# Designing a minibinder against a MoaD/ThiS family protein

An isoleucine sits between a pair of prolines and the run of glycines that ends this target, a MoaD/ThiS family protein from Alphaproteobacteria. It marks one edge of the site addressed here by an 89-residue minibinder. Nothing was measured in the lab: the structures were computed, and every effect on binding is a prediction.

Target sequence: MVDIDFMEIQLKLYGSSKLLSDKETLLIELPENSNIEQLRNSLSKIISNKYSKSNLGNLPKSAAFFSKNDEVINDNYKLKDKELISIIPPIGGG

Starting binder: SDEIEKLSLEELKKLFEVVKKIYDEINEDDAEVSDDFLDELIKEFEAGDLRSYRLYAKYMKSLSPKERKNAVRGLYFVLKKRIEELENQ

The two are predicted to dock like this:
């Protein structure tokens, strides 16, 4: 039996992603050592479970992620506990 | 709310002129969206204190040529719609 420790990531919401919360940030729980790809997967599950009627279905695949230092984060970037990152969807939404 | 809503009509029109030039070239000549143009956009978004737009323009440097054109088209219509809203007051 494998013990899984979890960490918490703070997503600062921009554009259409603001539909995910009434606050400026969304708190996401992930297994320790998760990367951005695993964050995208978690967002996809959240959207399909709670926001299936919204036009957010492509957000997990299409959004860009940025560090607190405004640097682009790729899918292999390993997240740290309590890290603040920005999620920015495509401008114009479609 | 959208960050561009804080801009005055004059500020919006100035930004729109920059974006419209390349939008027209894309549609008329299938022009590419260069890194130099994206640097120009980044400077304009910085001057207007438009953080999410500035960051997305930085991200556009990693996009394919087709994706860059689509993003410029999206930006064009966002700005045009806002300008029209203010002019109809």
């Amino acid at each position: 039996m494998v013990d899984i420790d979890f960490m918490e990531i703070q997503l600062k919401l921009y554009g259409s992603s603001k539909l995910l919360s009434d606050k400026e940030t969304l708190l996401i729980e992930l297994p320790e050592n998760s990367n951005i790809e695993q964050l995208r997967n978690s967002l996809s599950k959240i959207i399909s479970n709670k926001y299936s009627k919204s036009n957010l279905g492509n957000l997990p695949k299409s959004a860009a992620f940025f560090s607190k230092n405004d640097e682009v984060i790729n899918d292999n970037y390993k997240l740290k506990d309590k890290e603040l990152i920005s999620i920015i969807p495509p401008i114009g939404g479609g | 709310s959208d960050e561009i809503e804080k801009l005055s009509l004059e500020e919006l029109k100035k930004l729109f002129e920059v974006v419209k030039k390349i939008y027209d070239e894309i549609n008329e000549d299938d022009a590419e969206v260069s890194d130099d143009f994206l640097d120009e956009l980044i400077k304009e978004f910085e001057a207007g204190d438009l953080r999410s737009y500035r960051l997305y323009a930085k991200y556009m440097k990693s996009l394919s040529p087709k994706e860059r054109k689509n993003a410029v088209r999206g930006l064009y219509f966002v700005l045009k719609k806002r300008i029209e809203e203010l002019e109809n007051q």

That isoleucine is the target's Ile91. With Pro89, Pro90 and the strand residues Ala64, Phe66 and Ile88, it formed a largely nonpolar surface, bordered by Tyr14, Asp70 and Val72 in loops. The starting binder met it mainly with its third helix, from Arg51 to Tyr59, while Leu75 and Val78 of its fourth helix reached Ile91. In each round, a script changed the best binder so far, called the template, and the variant was compared with it.

Round 1. The changes p.Glu3Gln + p.Leu55Phe scored below the starting template. The binder's Leu55 had nestled among the target's Phe66, Asp70 and Ile88, whereas Glu3, in a loop, had no lasting contact. The variant could not be placed reliably on the target. A rigid phenyl ring may have been too bulky for the leucine's spot, though the two changes were not separated.

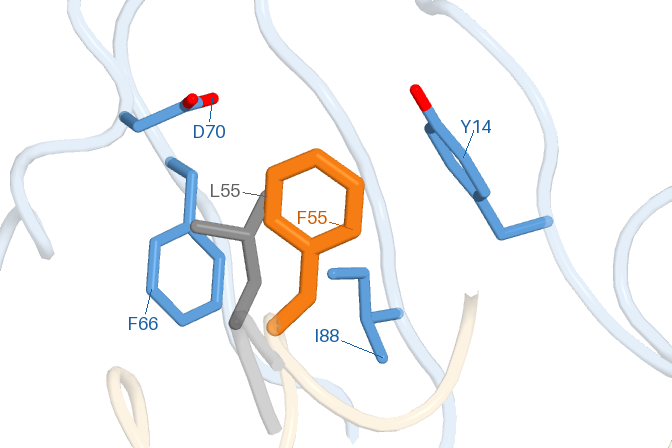
The binder's p.Leu55Phe near the target's Tyr14, Phe66, Asp70 and Ile88, with the old side chain gray, the new one orange and target residues blue. Only one of the repeated predictions is pictured each time, with dashes for its possible hydrogen bonds; only those that persist from model to model count as bonds in the text.

Round 2. With p.Glu5Asp + p.Tyr56Trp, the predicted effect was positive, and the variant became the template. Trp56 kept the tyrosine's contacts with the target's Ile88, Pro89, Pro90 and Ile91 and extended to Ala64, although the binder's Leu75 slipped away from Ile91. Loop position 5 had no steady contact before or after. Aromatic faces lie well against proline rings, so the broader indole is the likelier, though unproven, source of the gain.

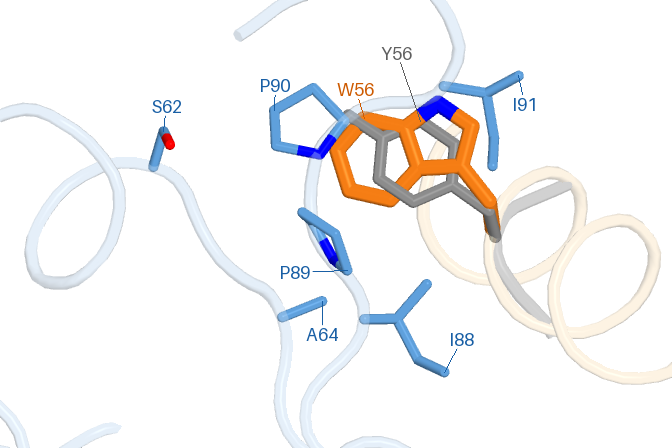
The binder's p.Tyr56Trp with the target's Ser62, Ala64, Ile88, Pro89, Pro90 and Ile91.

Round 3. On its own, p.Ser52Pro scored far below the template. Ser52 had rested against the target's Tyr14 and Ile88, and with proline there the binder's position became uncertain. Proline restricts the backbone and lacks an amide hydrogen, so it may have distorted this part of the third helix.

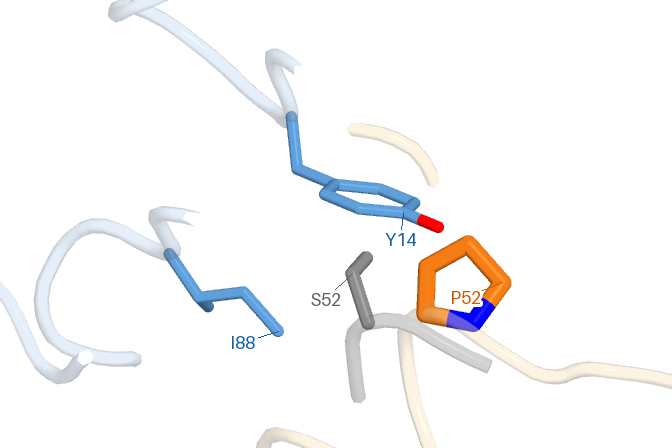
The binder's p.Ser52Pro beside the target's Tyr14 and Ile88.

Round 4. For p.Arg51Lys + p.Trp56His, the predicted effect was strongly negative. Arg51 had hydrogen-bonded to the target's Tyr14 and Ser86 and formed a salt bridge with Asp70. Lysine kept the links to Tyr14 and Asp70, but lost Ser86 and sat near the target's positively charged Lys12. His56 no longer reached Ala64 or Pro89, while the binder's Leu75 returned to Ile91. Both the thinner hydrogen bonding and the smaller ring could have contributed.

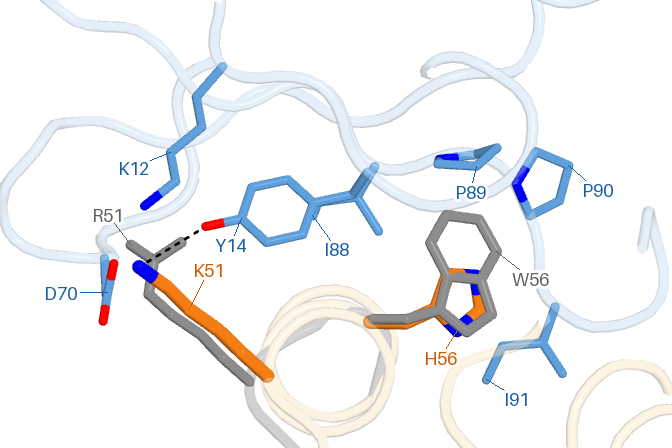
The binder's p.Arg51Lys and p.Trp56His with the target's Lys12, Tyr14, Asp70 and Ile88 through Ile91.

Round 5. The pair p.Glu3Ser + p.Trp56Tyr scored below the template. Glu3 had been grazing the target's Tyr14, and serine had no steady contact. The restored tyrosine hydrogen-bonded to the backbone of the target's Ser62 but let go of Ile91, which the binder's Leu75 touched again. The binder also lost the hydrogen bonds from Arg51 to Ser86 and from Lys58 to the Asp70 backbone. The new bond apparently did not offset these losses.

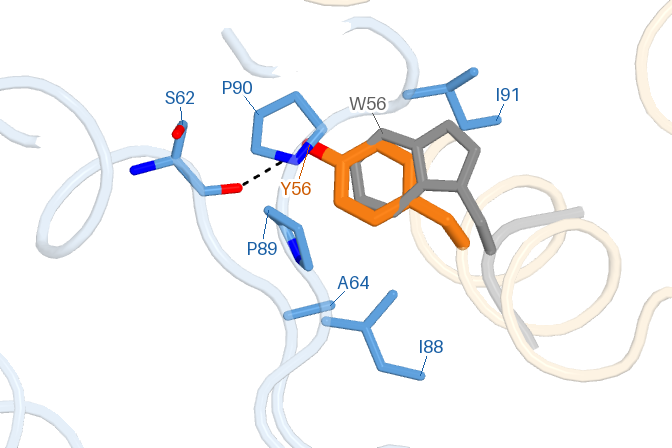
The binder's p.Trp56Tyr among the target's Ser62, Ala64 and Ile88 through Ile91.

Round 6. Together, p.Tyr53Leu + p.Lys58Asn had a large negative predicted effect. Tyr53 had covered the target's Ile91, and Lys58 had donated a hydrogen bond to the backbone of Asp70. No dependable model of the new complex emerged. Leucine offers less surface than tyrosine, and asparagine lacks lysine's reach and charge, so either could have been responsible.

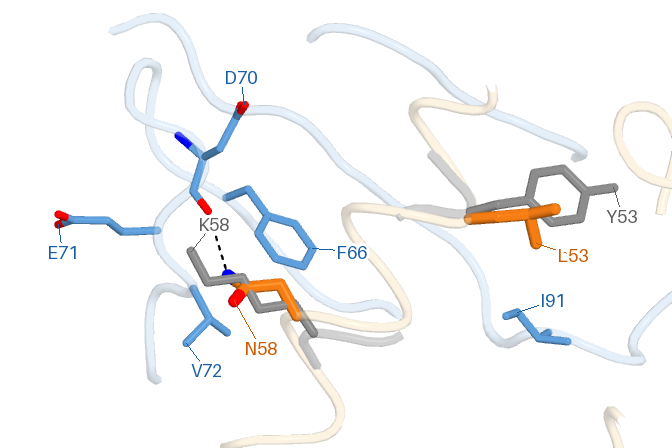
The binder's p.Tyr53Leu and p.Lys58Asn with the target's Phe66, Asp70, Glu71, Val72 and Ile91.

Round 7. The variant carrying p.Arg51Thr + p.Lys58Asn scored far below the template. Both original side chains were long and positive, and both had engaged the target's Asp70, Arg51 through the carboxylate and Lys58 through the backbone. The binding arrangement was left unresolved, plausibly because short, neutral replacements could not reach or complement that acidic loop.

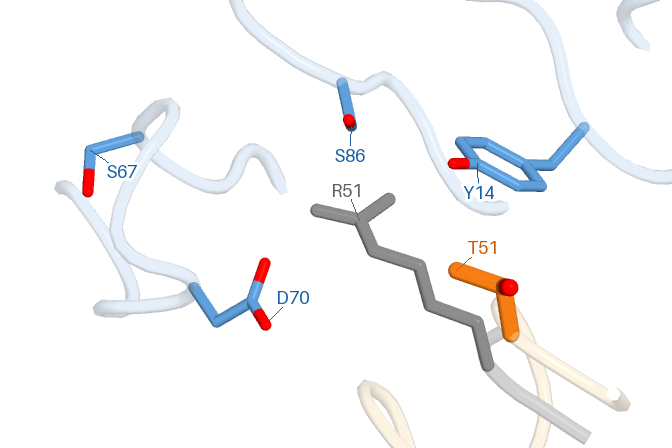
The binder's p.Arg51Thr near the target's Tyr14, Ser67, Asp70 and Ser86.

Round 8. The predicted effect of p.Glu3Pro was negative. Glu3 had only brushed the target's Tyr14, and proline made no lasting contact. So faint a touch hardly explains the result. Still, it showed that position 3 alone could affect the outcome, a reason for caution in reading rounds 1 and 5.

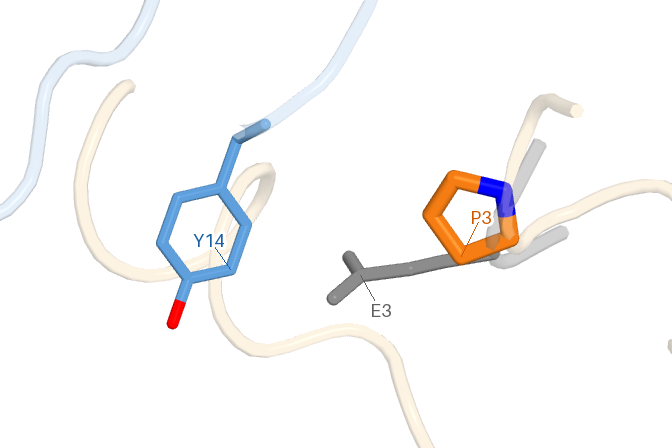
The binder's p.Glu3Pro and the target's Tyr14.

Round 9. Combining p.Leu55Pro + p.Trp56Phe gave a score far below the template's. Between them, these neighbors had covered much of the target's nonpolar surface, from Ala64 and Phe66 to Ile91. Their replacements yielded no trustworthy placement. Proline within a helix breaks backbone hydrogen bonding and is the obvious suspect, so this round said little about phenylalanine at 56.

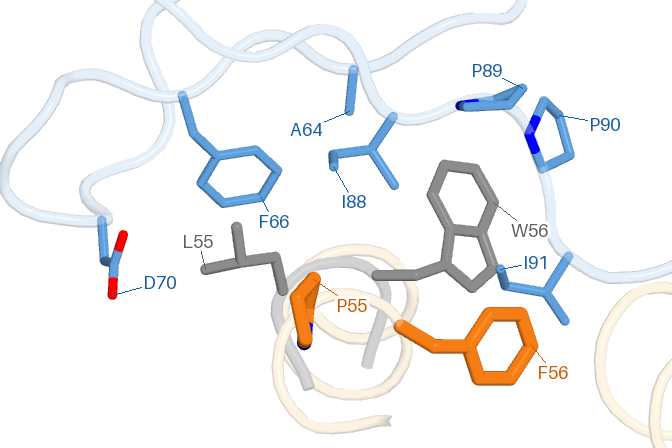
The binder's p.Leu55Pro and p.Trp56Phe, laid onto the template's pose, with the target's Ala64, Phe66, Asp70 and Ile88 through Ile91.

Round 10. With p.Leu55Phe + p.Leu75Val, the predicted effect was sharply negative. Leu75, in the fourth helix, had been only marginally in contact with the target's Ile91, while Leu55 sat centrally against Phe66, Asp70 and Ile88. As in round 1, the binder's orientation was uncertain. Crowding at 55 would fit both rounds, although valine, a poorer helix former than leucine, might also have unsettled the binder.

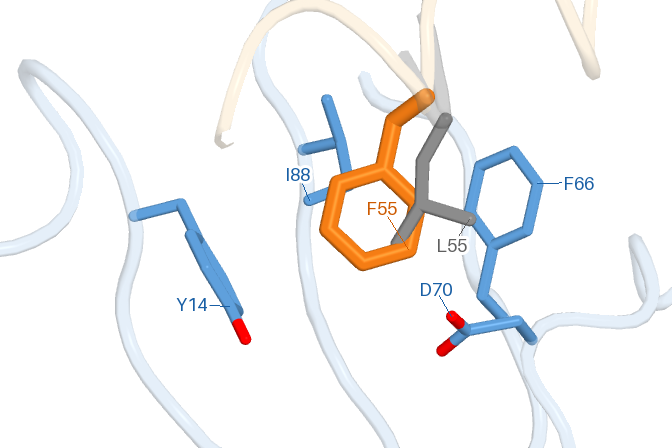
The binder's p.Leu55Phe amid the target's Tyr14, Phe66, Asp70 and Ile88.

Round 11. The changes p.Arg51Tyr + p.Trp56Gln scored below the template. Tyr51 lay against the target's Tyr14 and Asp70 and hydrogen-bonded to the latter, but the salt bridge and the bonds to Tyr14 and Ser86 were gone. Gln56 retained Ile88 and Ile91 and found a hydrogen bond to the Pro89 backbone, while giving up Ala64 and Pro90. The binder's Leu75 regained Ile91. These new contacts seem to have only partly replaced the charge and the broad ring.

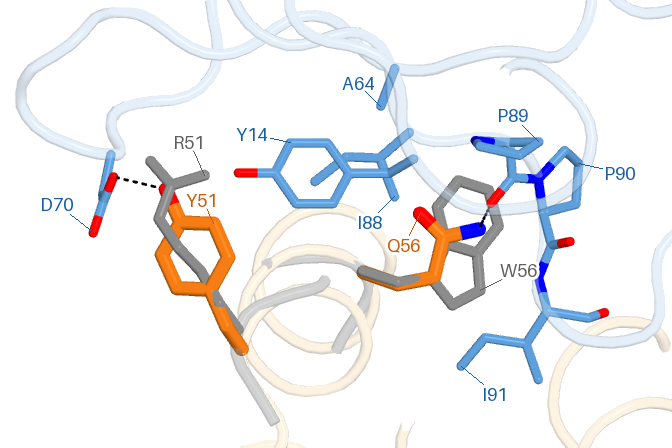
The binder's p.Arg51Tyr and p.Trp56Gln with the target's Tyr14, Ala64, Asp70 and Ile88 through Ile91.

Round 12. A strongly negative predicted effect followed p.Leu55Phe + p.Lys58Leu. The modelling did not settle on a complex, so the new contacts are unknown. Leucine at 58 could not have supplied the lysine's hydrogen bond to the target's Asp70 backbone, and phenylalanine again added bulk beside Phe66 and Ile88. The cost could not be divided between them.

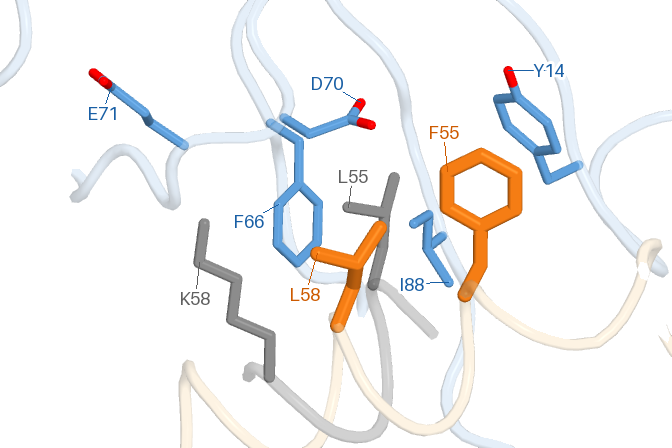
The binder's p.Leu55Phe and p.Lys58Leu near the target's Tyr14, Phe66, Asp70, Glu71 and Ile88.

Round 13. The pair p.Ser52Asn + p.Leu55Ala scored well below the template, a large drop. Both original residues had touched the target's Ile88, and the variant could not be positioned with any certainty. Alanine may have left a hollow where leucine had met Phe66 and Ile88. If so, position 55 needs a close fit, with neither more bulk nor less, though asparagine at 52 may share the blame.

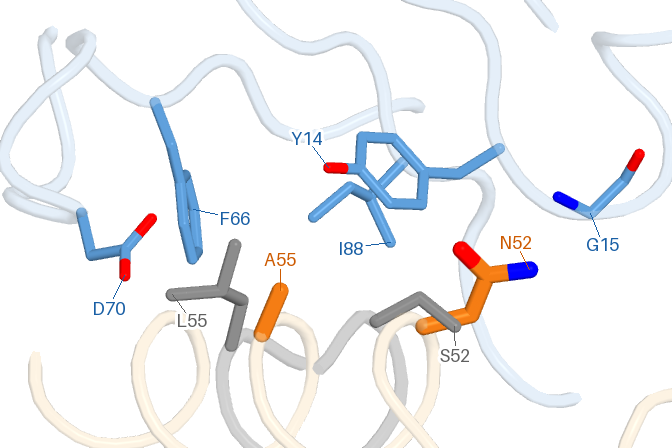
The binder's p.Ser52Asn and p.Leu55Ala with the target's Tyr14, Gly15, Phe66, Asp70 and Ile88.

Round 14. For p.Glu3Arg + p.Lys58Leu, the predicted effect was heavily negative. One change reversed a charge at the fringe of the interface, near the target's Tyr14, and the other removed the amine that had bonded to the Asp70 backbone. No reliable arrangement was found. Every replacement of Lys58 so far had ended this way, which suggested that it mattered, but each had come with a second change.

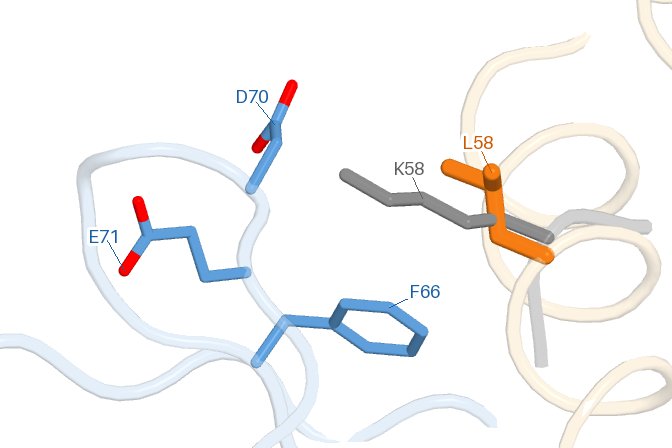
The binder's p.Lys58Leu beside the target's Phe66, Asp70 and Glu71.

Round 15. The single change p.Ser52His scored far above the template and replaced it. Histidine kept the serine's contacts with the target's Tyr14 and Ile88, reached on to Pro89 and Ile91, and hydrogen-bonded to the Pro89 backbone. Elsewhere, the binder's Lys58 came to rest against Phe66, and Trp56 lost Ala64. The imidazole probably filled space that serine had left open, offering both a flat face for nonpolar neighbors and a donor for a backbone carbonyl. The proline of round 3 could have donated no such bond.

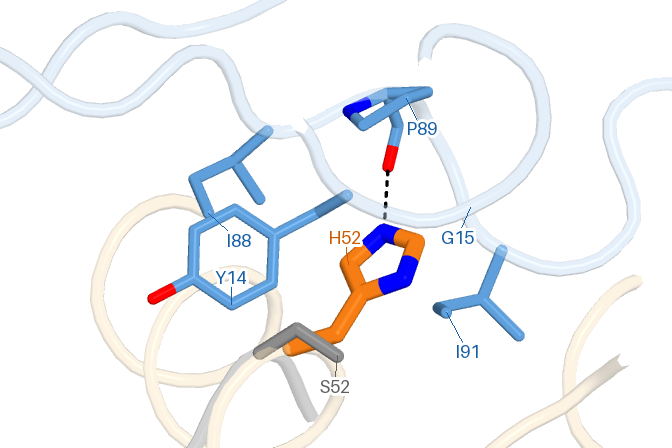
The binder's p.Ser52His with the target's Tyr14, Gly15, Ile88, Pro89 and Ile91.

Round 16. Made alone, p.Trp56Gln had a large negative predicted effect. Tryptophan had spanned the target's Ile88, Pro89, Pro90 and Ile91, whereas glutamine touched only Ile91 and did not repeat its backbone bond from round 11. This isolated position 56 and supported the inference that the stretch around the prolines favors a wide aromatic surface over a slim polar side chain.

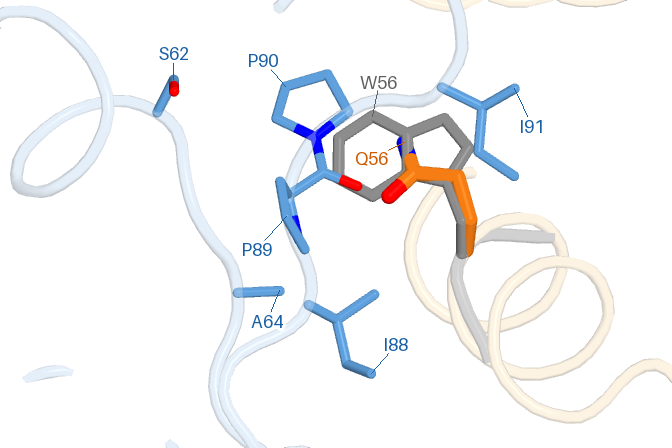
The binder's p.Trp56Gln near the target's Ser62, Ala64 and Ile88 through Ile91.

Round 17. The variant with p.Ser62Gln + p.Gly74Ser scored above the template and was carried forward. The binder's Ser62, in the third helix, had made no steady contact, but the longer glutamine reached the target's Val72. In the fourth helix, Gly74 had skimmed the target's Ile91 and Gly92, and serine skimmed only Ile91. The added contact may explain the gain, as might a steadier helix once the flexible glycine was gone.

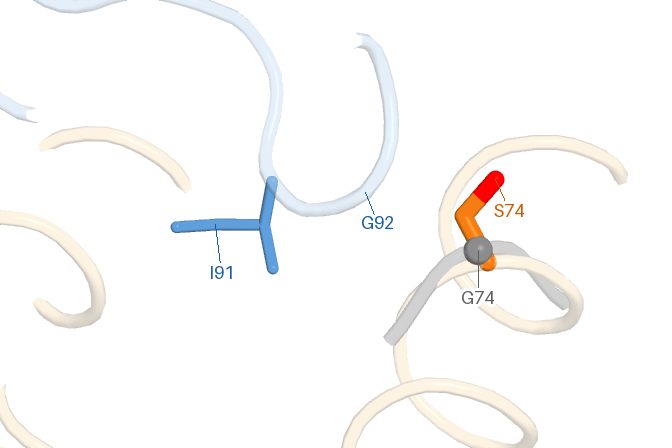
The binder's p.Gly74Ser next to the target's Ile91 and Gly92.

Round 18. With p.Lys58His + p.Tyr59Ile, the score fell far below the template's. By now Lys58 lay along the target's Phe66, hydrogen-bonded to the Asp70 backbone and formed a salt bridge with Glu71, while Tyr59 covered Ala64, Phe66 and Val72. The variant's placement was doubtful. Histidine is shorter than lysine and mostly uncharged, and isoleucine has no flat ring, so either could have loosened this end of the interface.

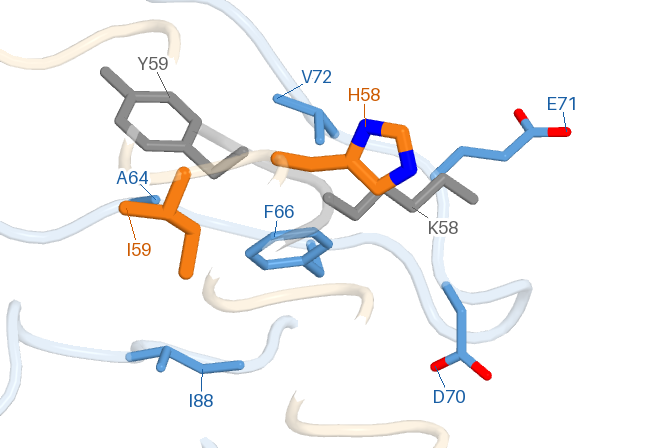
The binder's p.Lys58His and p.Tyr59Ile with the target's Ala64, Phe66, Asp70, Glu71, Val72 and Ile88.

Round 19. The predicted effect of p.Tyr59Trp was negative. Tryptophan touched the same target residues as tyrosine, namely Ala64, Phe66 and Val72, but the binder's Gln62 lost its contact with Val72. The larger ring seems to have displaced a neighbor without reaching anything new, unlike the same substitution at position 56.

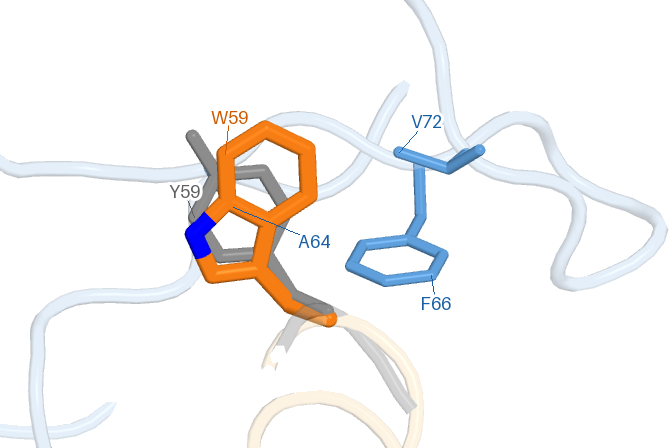
The binder's p.Tyr59Trp against the target's Ala64, Phe66 and Val72.

The best design overall was the template from round 17, carrying p.Glu5Asp + p.Ser52His + p.Tyr56Trp + p.Ser62Gln + p.Gly74Ser. It scored far above the starting binder, and its interface was predicted with confidence, with Trp56 again touching the target's Ala64.

Final binder: SDEIDKLSLEELKKLFEVVKKIYDEINEDDAEVSDDFLDELIKEFEAGDLRHYRLWAKYMKQLSPKERKNAVRSLYFVLKKRIEELENQ

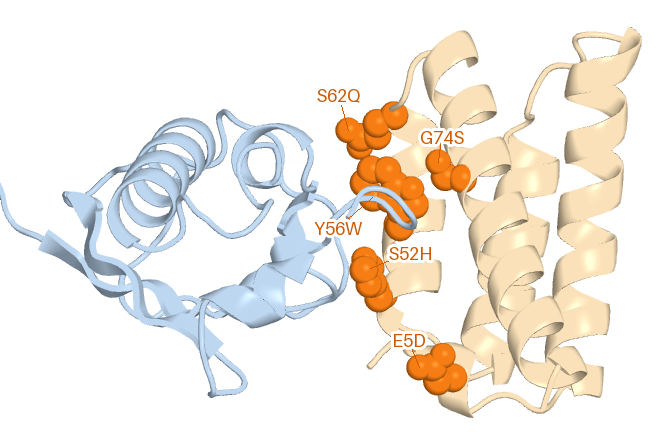
The whole final complex, with the target pale blue, the binder pale orange and side chains that differ from the start shown as orange spheres.

For this target, the predictions favor a helix that lays rings over the nonpolar surface and long positive side chains along the acidic loop. The clearest preferences are at binder positions 52 and 56: a histidine that lies against the target's Tyr14 and Ile88 and bonds to the Pro89 backbone, and a tryptophan broad enough to span Ile88 through Ile91. Tyrosine is preferred to tryptophan at 59, over the target's Ala64, Phe66 and Val72, with room left for the binder's Gln62 beside it.

The predictions also favor keeping the binder's Leu55 against Phe66 and Ile88, Arg51 toward Tyr14, Asp70 and Ser86, Lys58 toward Asp70 and Glu71, and Tyr53 on Ile91, though none of these was changed alone. The binder's Arg54 on Asp70 and Val78 on Ile91 complete the interface but went untested. The changes to avoid, on this computed evidence, are proline in the contact helix or at position 3, a smaller or more polar residue at 56, a much larger or smaller one at 55, and short or neutral replacements at 51 and 58.